# Designing a helical minibinder for a mobilization protein

The target, a mobilization protein or possibly one domain of it: MPRKTPQQKIAELKQKQEAEKEKAKKKLDQIKAQIANENAKLAATARKQDTRRKVIAGALALKHMELDPAFADTMRKLLDEQIEREEDKKLFADI

The starting binder, 91 residues long: SPVGRRILRRVERNVRRRLLRIQRRGRMEPLAGVDVEALTFDELTELAADVIEEAMDDPDENEDTRLARTIARMFEGVYDLFMRYYFGLPQ

Predicted structure:
Amino acid sequence: MPRKTPQQKIAELKQKQEAEKEKAKKKLDQIKAQIANENAKLAATARKQDTRRKVIAGALALKHMELDPAFADTMRKLLDEQIEREEDKKLFADI
Amino acid sequence: SPVGRRILRRVERNVRRRLLRIQRRGRMEPLAGVDVEALTFDELTELAADVIEEAMDDPDENEDTRLARTIARMFEGVYDLFMRYYFGLPQ
Repeated sequence: MPRKTPQQKIAELKQKQEAEKEKAKKKLDQIKAQIANENAKLAATARKQDTRRKVIAGALALKHMELDPAFADTMRKLLDEQIEREEDKKLFADI
Repeated sequence: SPVGRRILRRVERNVRRRLLRIQRRGRMEPLAGVDVEALTFDELTELAADVIEEAMDDPDENEDTRLARTIARMFEGVYDLFMRYYFGLPQ
């Protein structure tokens, strides 16, 4: 079997080097994608927690209106003054 | 307060009605086996929060996600007005 020349060996080693660089780049890209996915999960969780806090706080504000006539009157006036959009009016029309 | 009680009862009625509509479709796990008509306002609020969270996981626009979003808007709207009044936030 013919023996490889130094030039052939160098070419093979350069090809191996380039293949290893490509493999390392693909692994880094995979890790970056995994980090992006975990960040997206954290963001989704934060949005749910924020929504839940607002729902609970809104419910407490409604209960406070039942106990405090001055607060209830203030909220009614704010609803009358501040809701200008037709979509928003429909949300509170049954309130 | 009579005004405050009327507002609370109206929100309660609307939340209960919408949760019943979602329940009848049978796709929302938090509502399975729940007697929604028997719940207190506090119990409705907790159930609504669970349903809203489940709907936020659903990538599809459907009747359940639309109804859940409407319920969320009722509570968030009250919260936003409360924050604007007591903390002076812009409208």

The site is mostly helical and runs from target R47 to I95. Binder helix 1 lies against target L62, M65 and E66, helix 2 follows the positively charged K48, R52 and K63, and helix 3 covers a largely nonpolar surface including V55, G58 and F71. Every structure and binding effect described here is computed, not measured.

Each variant is built on the running best, initially the starting binder, and compared with it.

## Where helices 1 and 3 meet the target

Q: Binder Y79 rests against target K54 and A57. What does Y to W at position 79 do?

A: Predicted affinity is about the same, so the starting binder stays. The larger ring touches the same residues and finds no new partner.

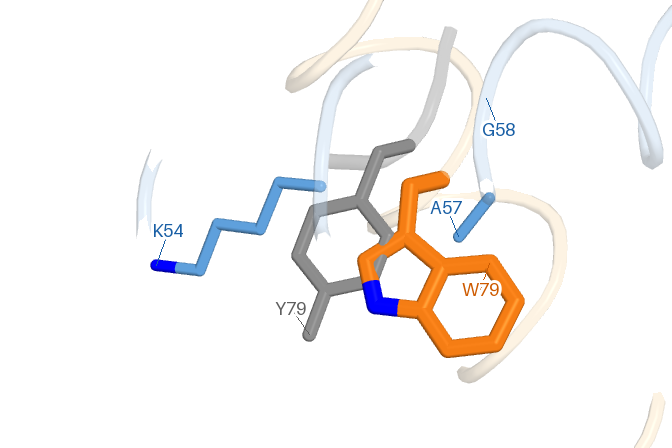
Y to W at position 79 beside target K54, A57 and G58, with the old side chain gray, the new one orange and target residues blue. These views use one predicted model apiece and draw its polar contacts as dashes; some don't hold up in repeat predictions, and the text doesn't count them.

Q: What follows from L to R at position 8 with A to K at position 72? Binder L8 touches target L62, while A72 has no lasting contact.

A: The variant is predicted to bind better and becomes the running best. R8 keeps L62 and forms a salt bridge with target E66, while K72 reaches target T51. Longer side chains may help by reaching more surface, but neither replacement can be credited separately.

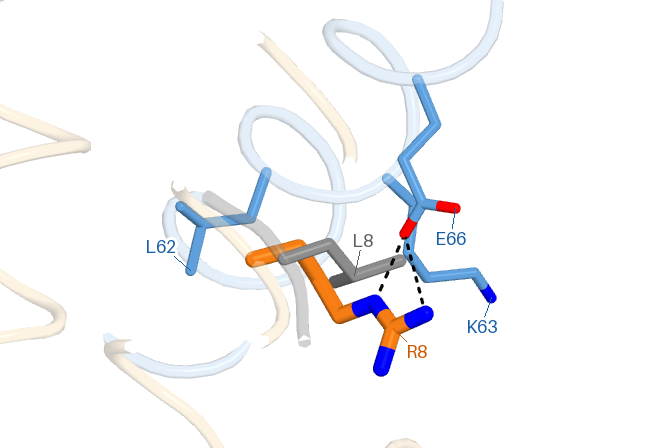
L to R at position 8, with target L62, K63 and E66.

Q: Binder V11 contacts target L62 and F92, and binder M74 meets target L91. How do V to H at position 11 and M to A at position 74 fare?

A: Predicted binding hardly moves, and the pair is set aside. H11 keeps L62 but loses F92, and even the small A74 still touches L91.

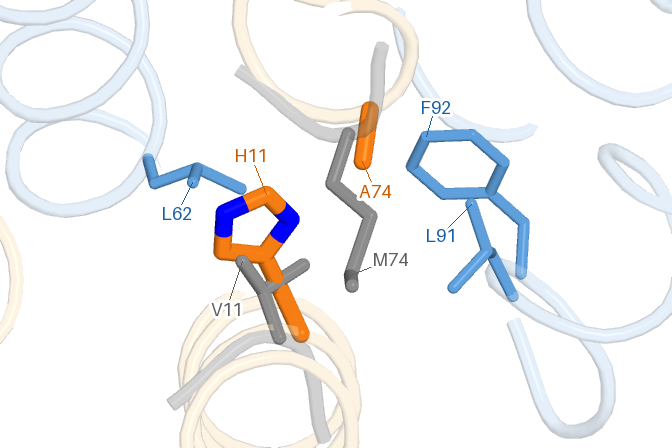
V to H at position 11 and M to A at position 74, with target L62, L91 and F92.

Q: Next come R to Q at position 10 and E to Q at position 76. Binder R10 hydrogen-bonds to the backbone of target K90 and L91 and touches L91 and I95; binder E76 lies against target K54. What happens?

A: The running best stays, with predicted affinity similar. Q10 keeps the L91 backbone bond and shifts toward target F92 and A93, while Q76 still meets K54. Neither charge appears essential.

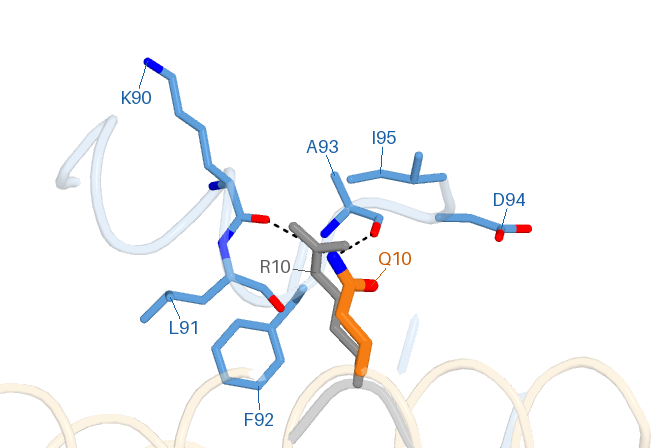
R to Q at position 10, with target K90 through I95.

Q: Binder V78 sits against target G58 and L62. What about V to I at position 78?

A: Predicted affinity increases, making this the running best. I78 keeps both contacts and reaches target L79 and F92. Its extra carbon probably fills nonpolar space while preserving valine's branch near the backbone. Nearby, binder I7 gains target L79, and binder V11 and M74 gain target I95.

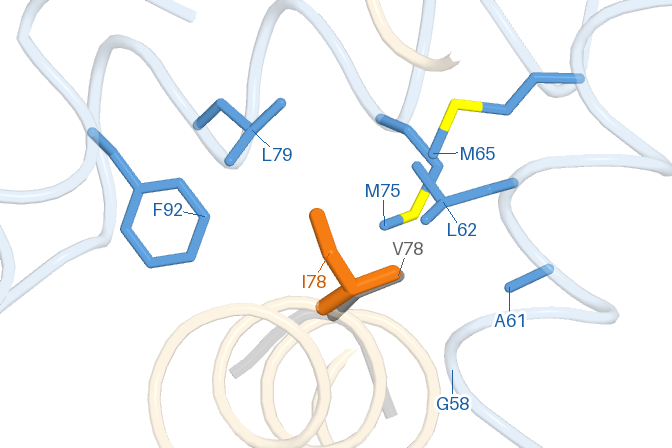
V to I at position 78, among target G58, L62, L79, F92 and their neighbours.

## The charged flanks and the helix 3 face

Q: Binder R84 pairs with target E84 and hydrogen-bonds to the backbone of target Q82. Does R to K at position 84 matter?

A: Predicted binding is essentially unchanged, and R84 stays. Lysine makes both interactions too, so either positive side chain seems to serve.

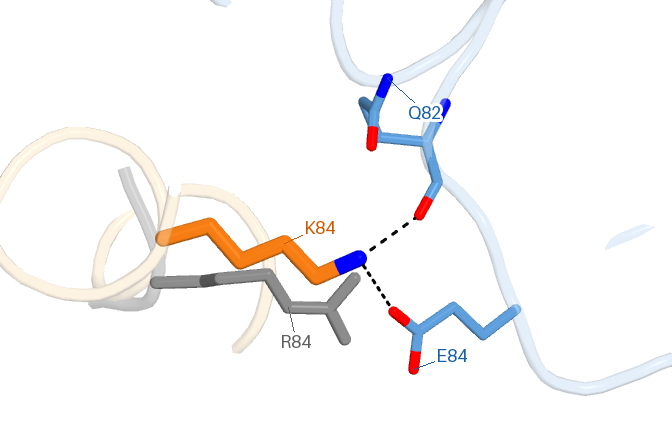
R to K at position 84, with target Q82 and E84.

Q: What comes of E to L at position 46, where binder E46 forms a salt bridge with target R52?

A: The variant is predicted to bind about as well and is not kept. L46 trades the bridge for contact with target I56. Binder D50 and E53 also pair with R52, which may cushion the loss.

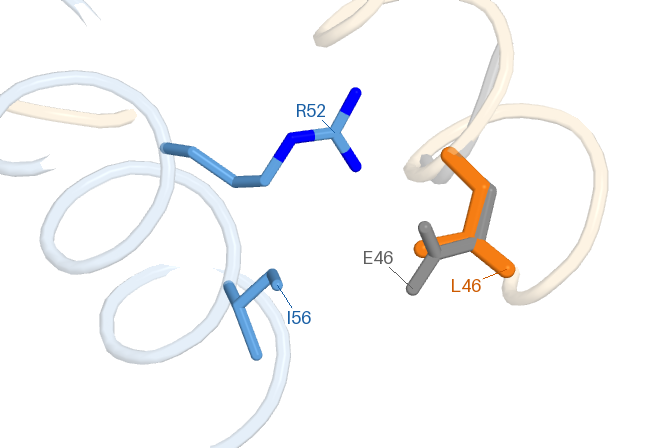
E to L at position 46, with target R52 and I56.

Q: Binder E54 has no stable target partner, and binder G77 only grazes target F92. What do E to A at position 54 and G to T at position 77 bring?

A: Predicted affinity holds level, so neither is adopted. A54 still has no partner, while T77 settles against target I83 and F92. Added contact does not guarantee a predicted gain.

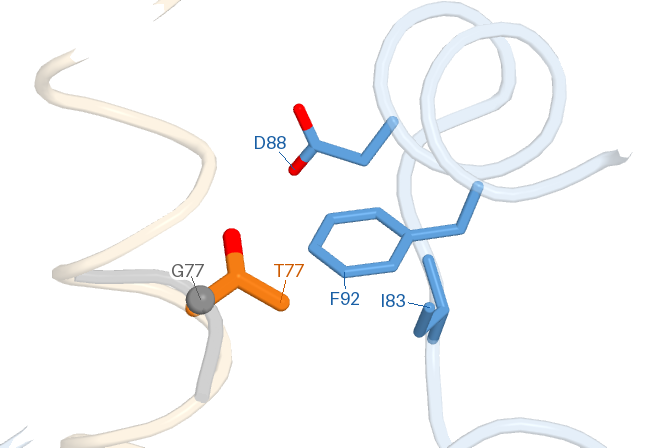
G to T at position 77, with target I83, D88 and F92.

Q: Consider I to W at position 78 with Y to F at position 85. Binder I78 touches target G58, L62, L79 and F92, and binder Y85 touches target T74 and L78. What results?

A: This variant is predicted to bind worse and is dropped. W78 adds target M65, M75 and I95 but loses G58, while F85 adds target F71 and M75. Binder V3 and I7 lose target A72 and L79, respectively. The bulky tryptophan may displace helix 1, though the pairing leaves the cause uncertain.

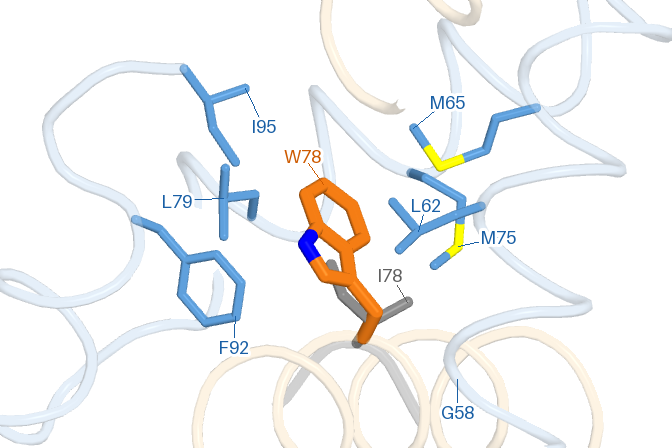
I to W at position 78, with target G58, L62, M65, M75, L79, F92 and I95.

Q: Binder Y86 leans on target F71. What is the effect of Y to V at position 86?

A: There is little change in predicted affinity, and Y86 stays. Valine makes no lasting target contact, suggesting that this aromatic pairing contributes little.

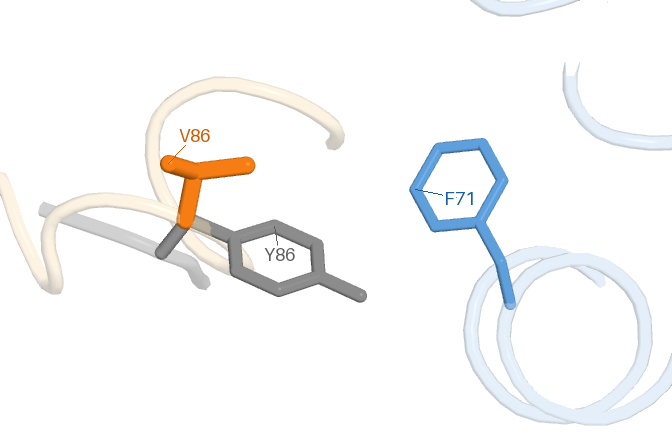
Y to V at position 86, with target F71.

Q: How does D to Y at position 42 fare, given the salt bridge from binder D42 to target K63?

A: Predicted binding is comparable, and the running best stands. Y42 lies against target L60 and K63, perhaps making up for the lost bridge with packing.

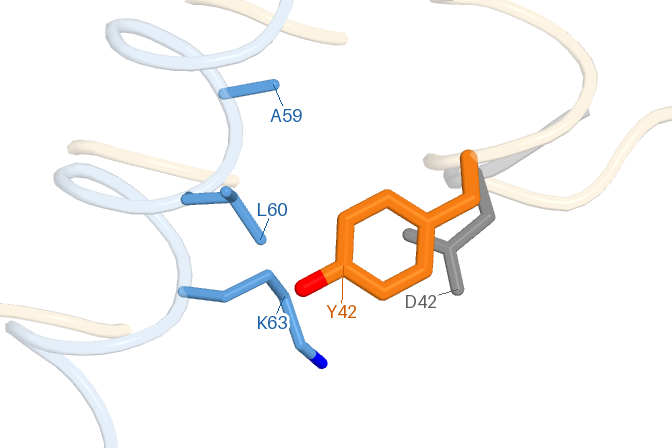
D to Y at position 42, with target A59, L60 and K63.

Q: Binder M56 touches target R47, K48 and T51, and binder Y86 meets target F71. What about M to L at position 56 with Y to I at position 86?

A: The pair leaves predicted affinity much as it was and is not kept. L56 preserves methionine's contacts, and I86 touches target F71 and T74. Both positions seem to accept other nonpolar shapes.

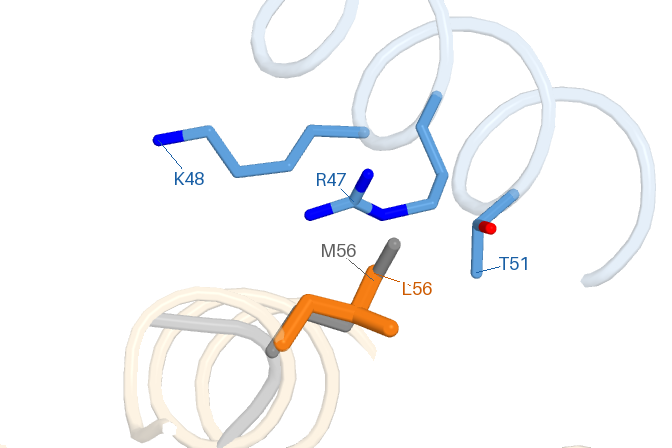
M to L at position 56, with target R47, K48 and T51.

## Around target L62, T51 and R52

Q: Binder I7 contacts target M65, R76 and L79, and binder V11 contacts target L62 and I95. What do I to V at position 7 and V to N at position 11 do?

A: Predicted affinity decreases, so both are discarded. V7 keeps M65 and gains I95 but loses R76 and L79; N11 keeps only L62. Shortening one side chain and making the other polar may loosen this nonpolar patch. Histidine was tolerated at 11 in an earlier pair, so polarity alone is a doubtful explanation.

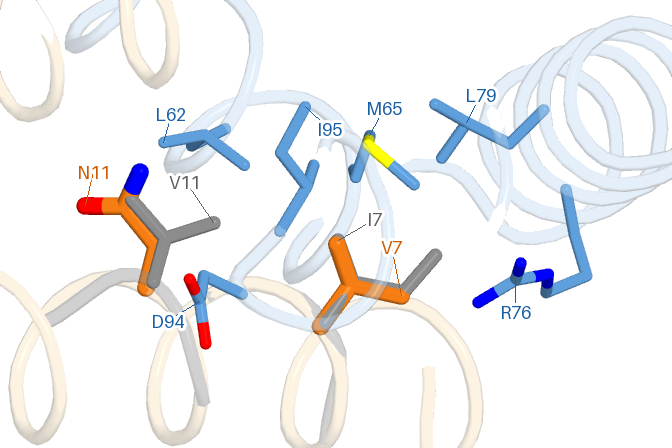
I to V at position 7 and V to N at position 11, with target L62, M65, R76, L79, D94 and I95.

Q: What follows from K to Y at position 72 with R to M at position 73? Binder K72 touches target T51, while binder R73 bridges to target D88 and sits near the like-charged target R85.

A: The variant is predicted to bind worse, and the running best stays. Y72 spreads over target T51, K54 and V55, M73 touches target L91, and binder I78 loses target F92. The missing D88 bridge or the disturbed packing could be responsible; the replacements are not tested separately.

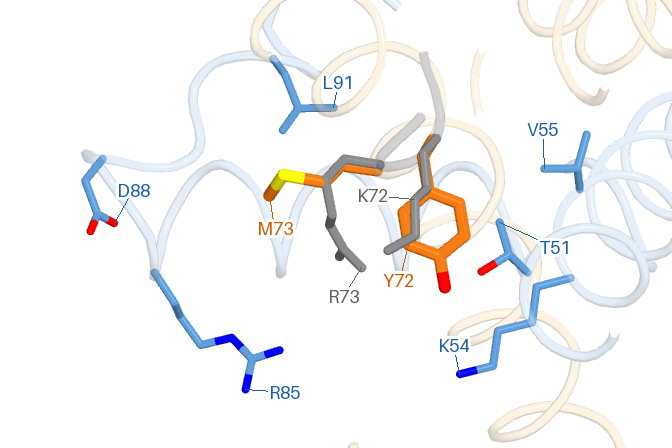
K to Y at position 72 and R to M at position 73, with target T51, K54, V55, R85, D88 and L91.

Q: Binder R8 touches target L62 and bridges to E66, and binder K72 meets target T51. How do R to G at position 8 and K to R at position 72 fare?

A: Predicted binding stays roughly level, and the pair is not adopted. G8 loses both partners, while R72 adds a hydrogen bond to T51. Either the E66 bridge matters little or R72 offsets its loss.

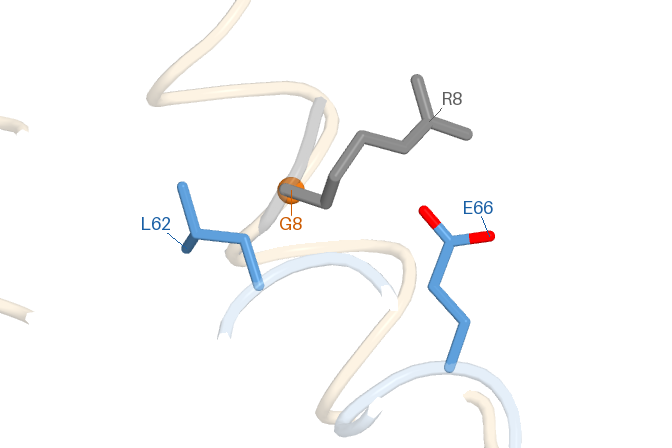
R to G at position 8, with target L62 and E66.

Q: Binder D50 forms a salt bridge with target R52. What does D to S at position 50 change?

A: Very little in predicted affinity, so D50 remains. Serine hydrogen-bonds to R52, and a neutral polar partner apparently suffices.

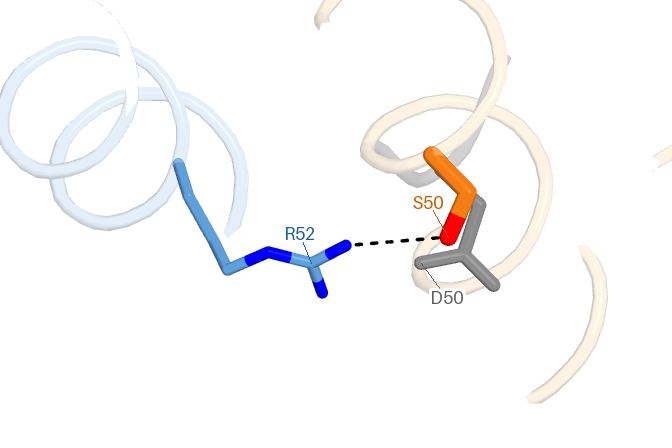
D to S at position 50, with target R52.

Q: Take A to T at position 49 with I to L at position 78. Binder A49 touches target R52, and binder I78 touches target G58, L62, L79 and F92. What happens?

A: Predicted affinity decreases sharply, and the variant is dropped. T49 still meets R52, but L78 loses G58 and L79. Binder I7, V11 and T45 also lose contacts. Leucine branches farther from the backbone than isoleucine and may fit poorly, although T49 could contribute.

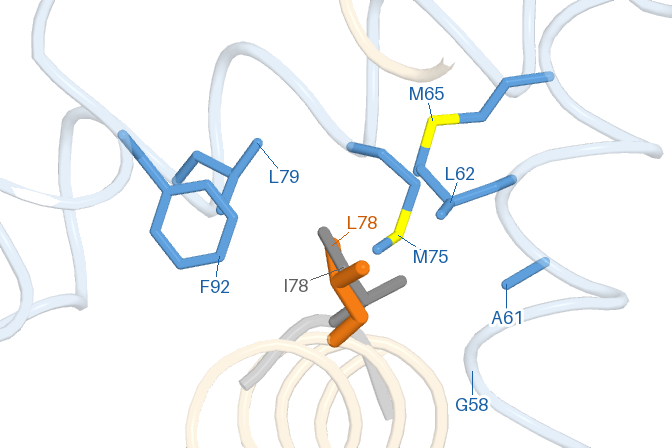
I to L at position 78, among target G58, L62, L79, F92 and their neighbours.

Q: What about D to N at position 42, where binder D42 pairs with target K63?

A: The variant is predicted to bind about equally well, and D42 stays. Asparagine hydrogen-bonds to K63. As with tyrosine here, the negative charge seems dispensable.

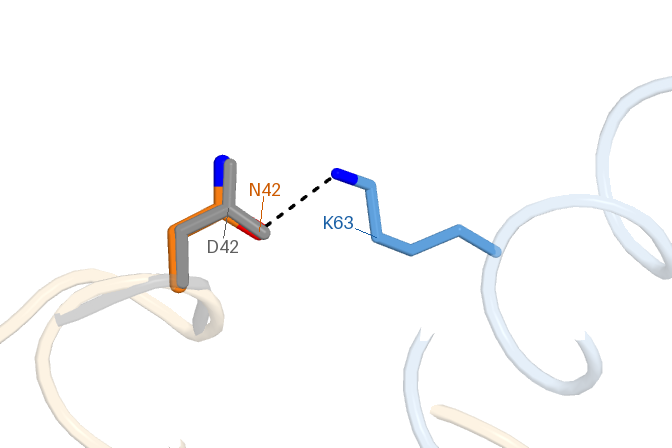
D to N at position 42, with target K63.

Q: What results from I to L at position 78 with Y to W at position 79? Binder I78 contacts target G58, L62, L79 and F92, and binder Y79 contacts target K54 and A57.

A: This variant is predicted to bind far worse and is not kept. W79 retains tyrosine's partners, while L78 again loses G58 and L79. Since W79 alone made little difference in the starting binder, and both L78 variants fall steeply, leucine is the likely cause.

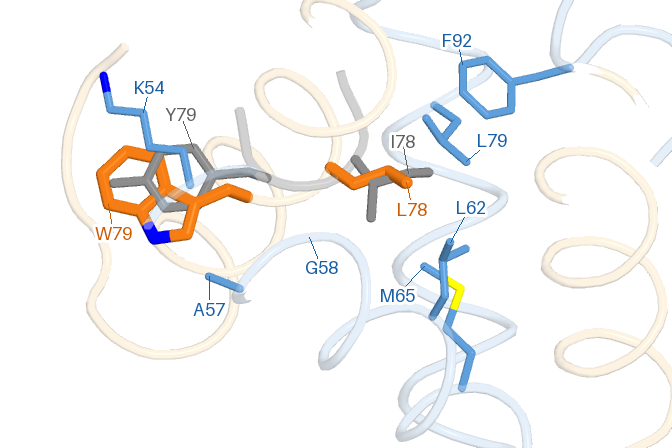
I to L at position 78 and Y to W at position 79, with target K54, A57, G58, L62, M65, L79 and F92.

## The whole interface

The best design overall: SPVGRRIRRRVERNVRRRLLRIQRRGRMEPLAGVDVEALTFDELTELAADVIEEAMDDPDENEDTRLARTIKRMFEGIYDLFMRYYFGLPQ

It carries L to R at position 8, A to K at position 72 and V to I at position 78. It is predicted to bind far better than the starting binder, and its interface is modelled with confidence.

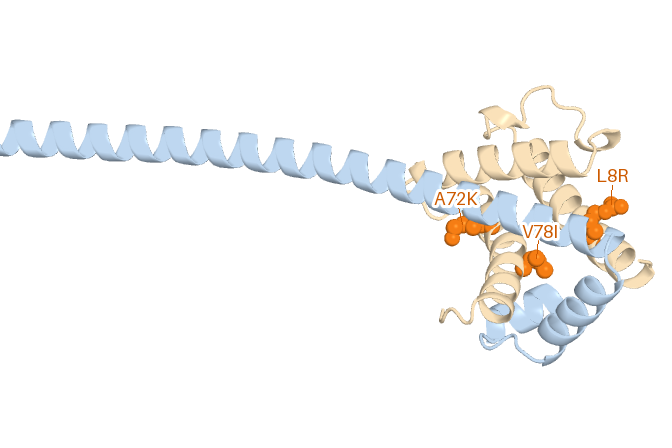
The final complex, with the target pale blue, the binder pale orange and side chains that differ from the start as orange spheres.

The predictions favor, above all, isoleucine at binder position 78, fitted against target G58, L62, L79 and F92. Valine is predicted to bind less well, and variants containing leucine or tryptophan also fall behind. Nonpolar I7 and V11 adjoin this core and are best not changed together to valine and asparagine. Binder F41, F75, L81 and F82 provide further packing, though none is varied.

Around the core, the predictions favor a long, positive side chain at binder position 72 near target T51, with R8 facing target E66 and R73 facing target D88. Their separate contributions are unresolved, but the Y72 and M73 combination is one to avoid. Binder positions 42, 46 and 50 can each give up their negative charge, and 56, 79, 84 and 86 accept other side chains. The predictions favor a well-shaped nonpolar core over extra bulk or simply more contacts.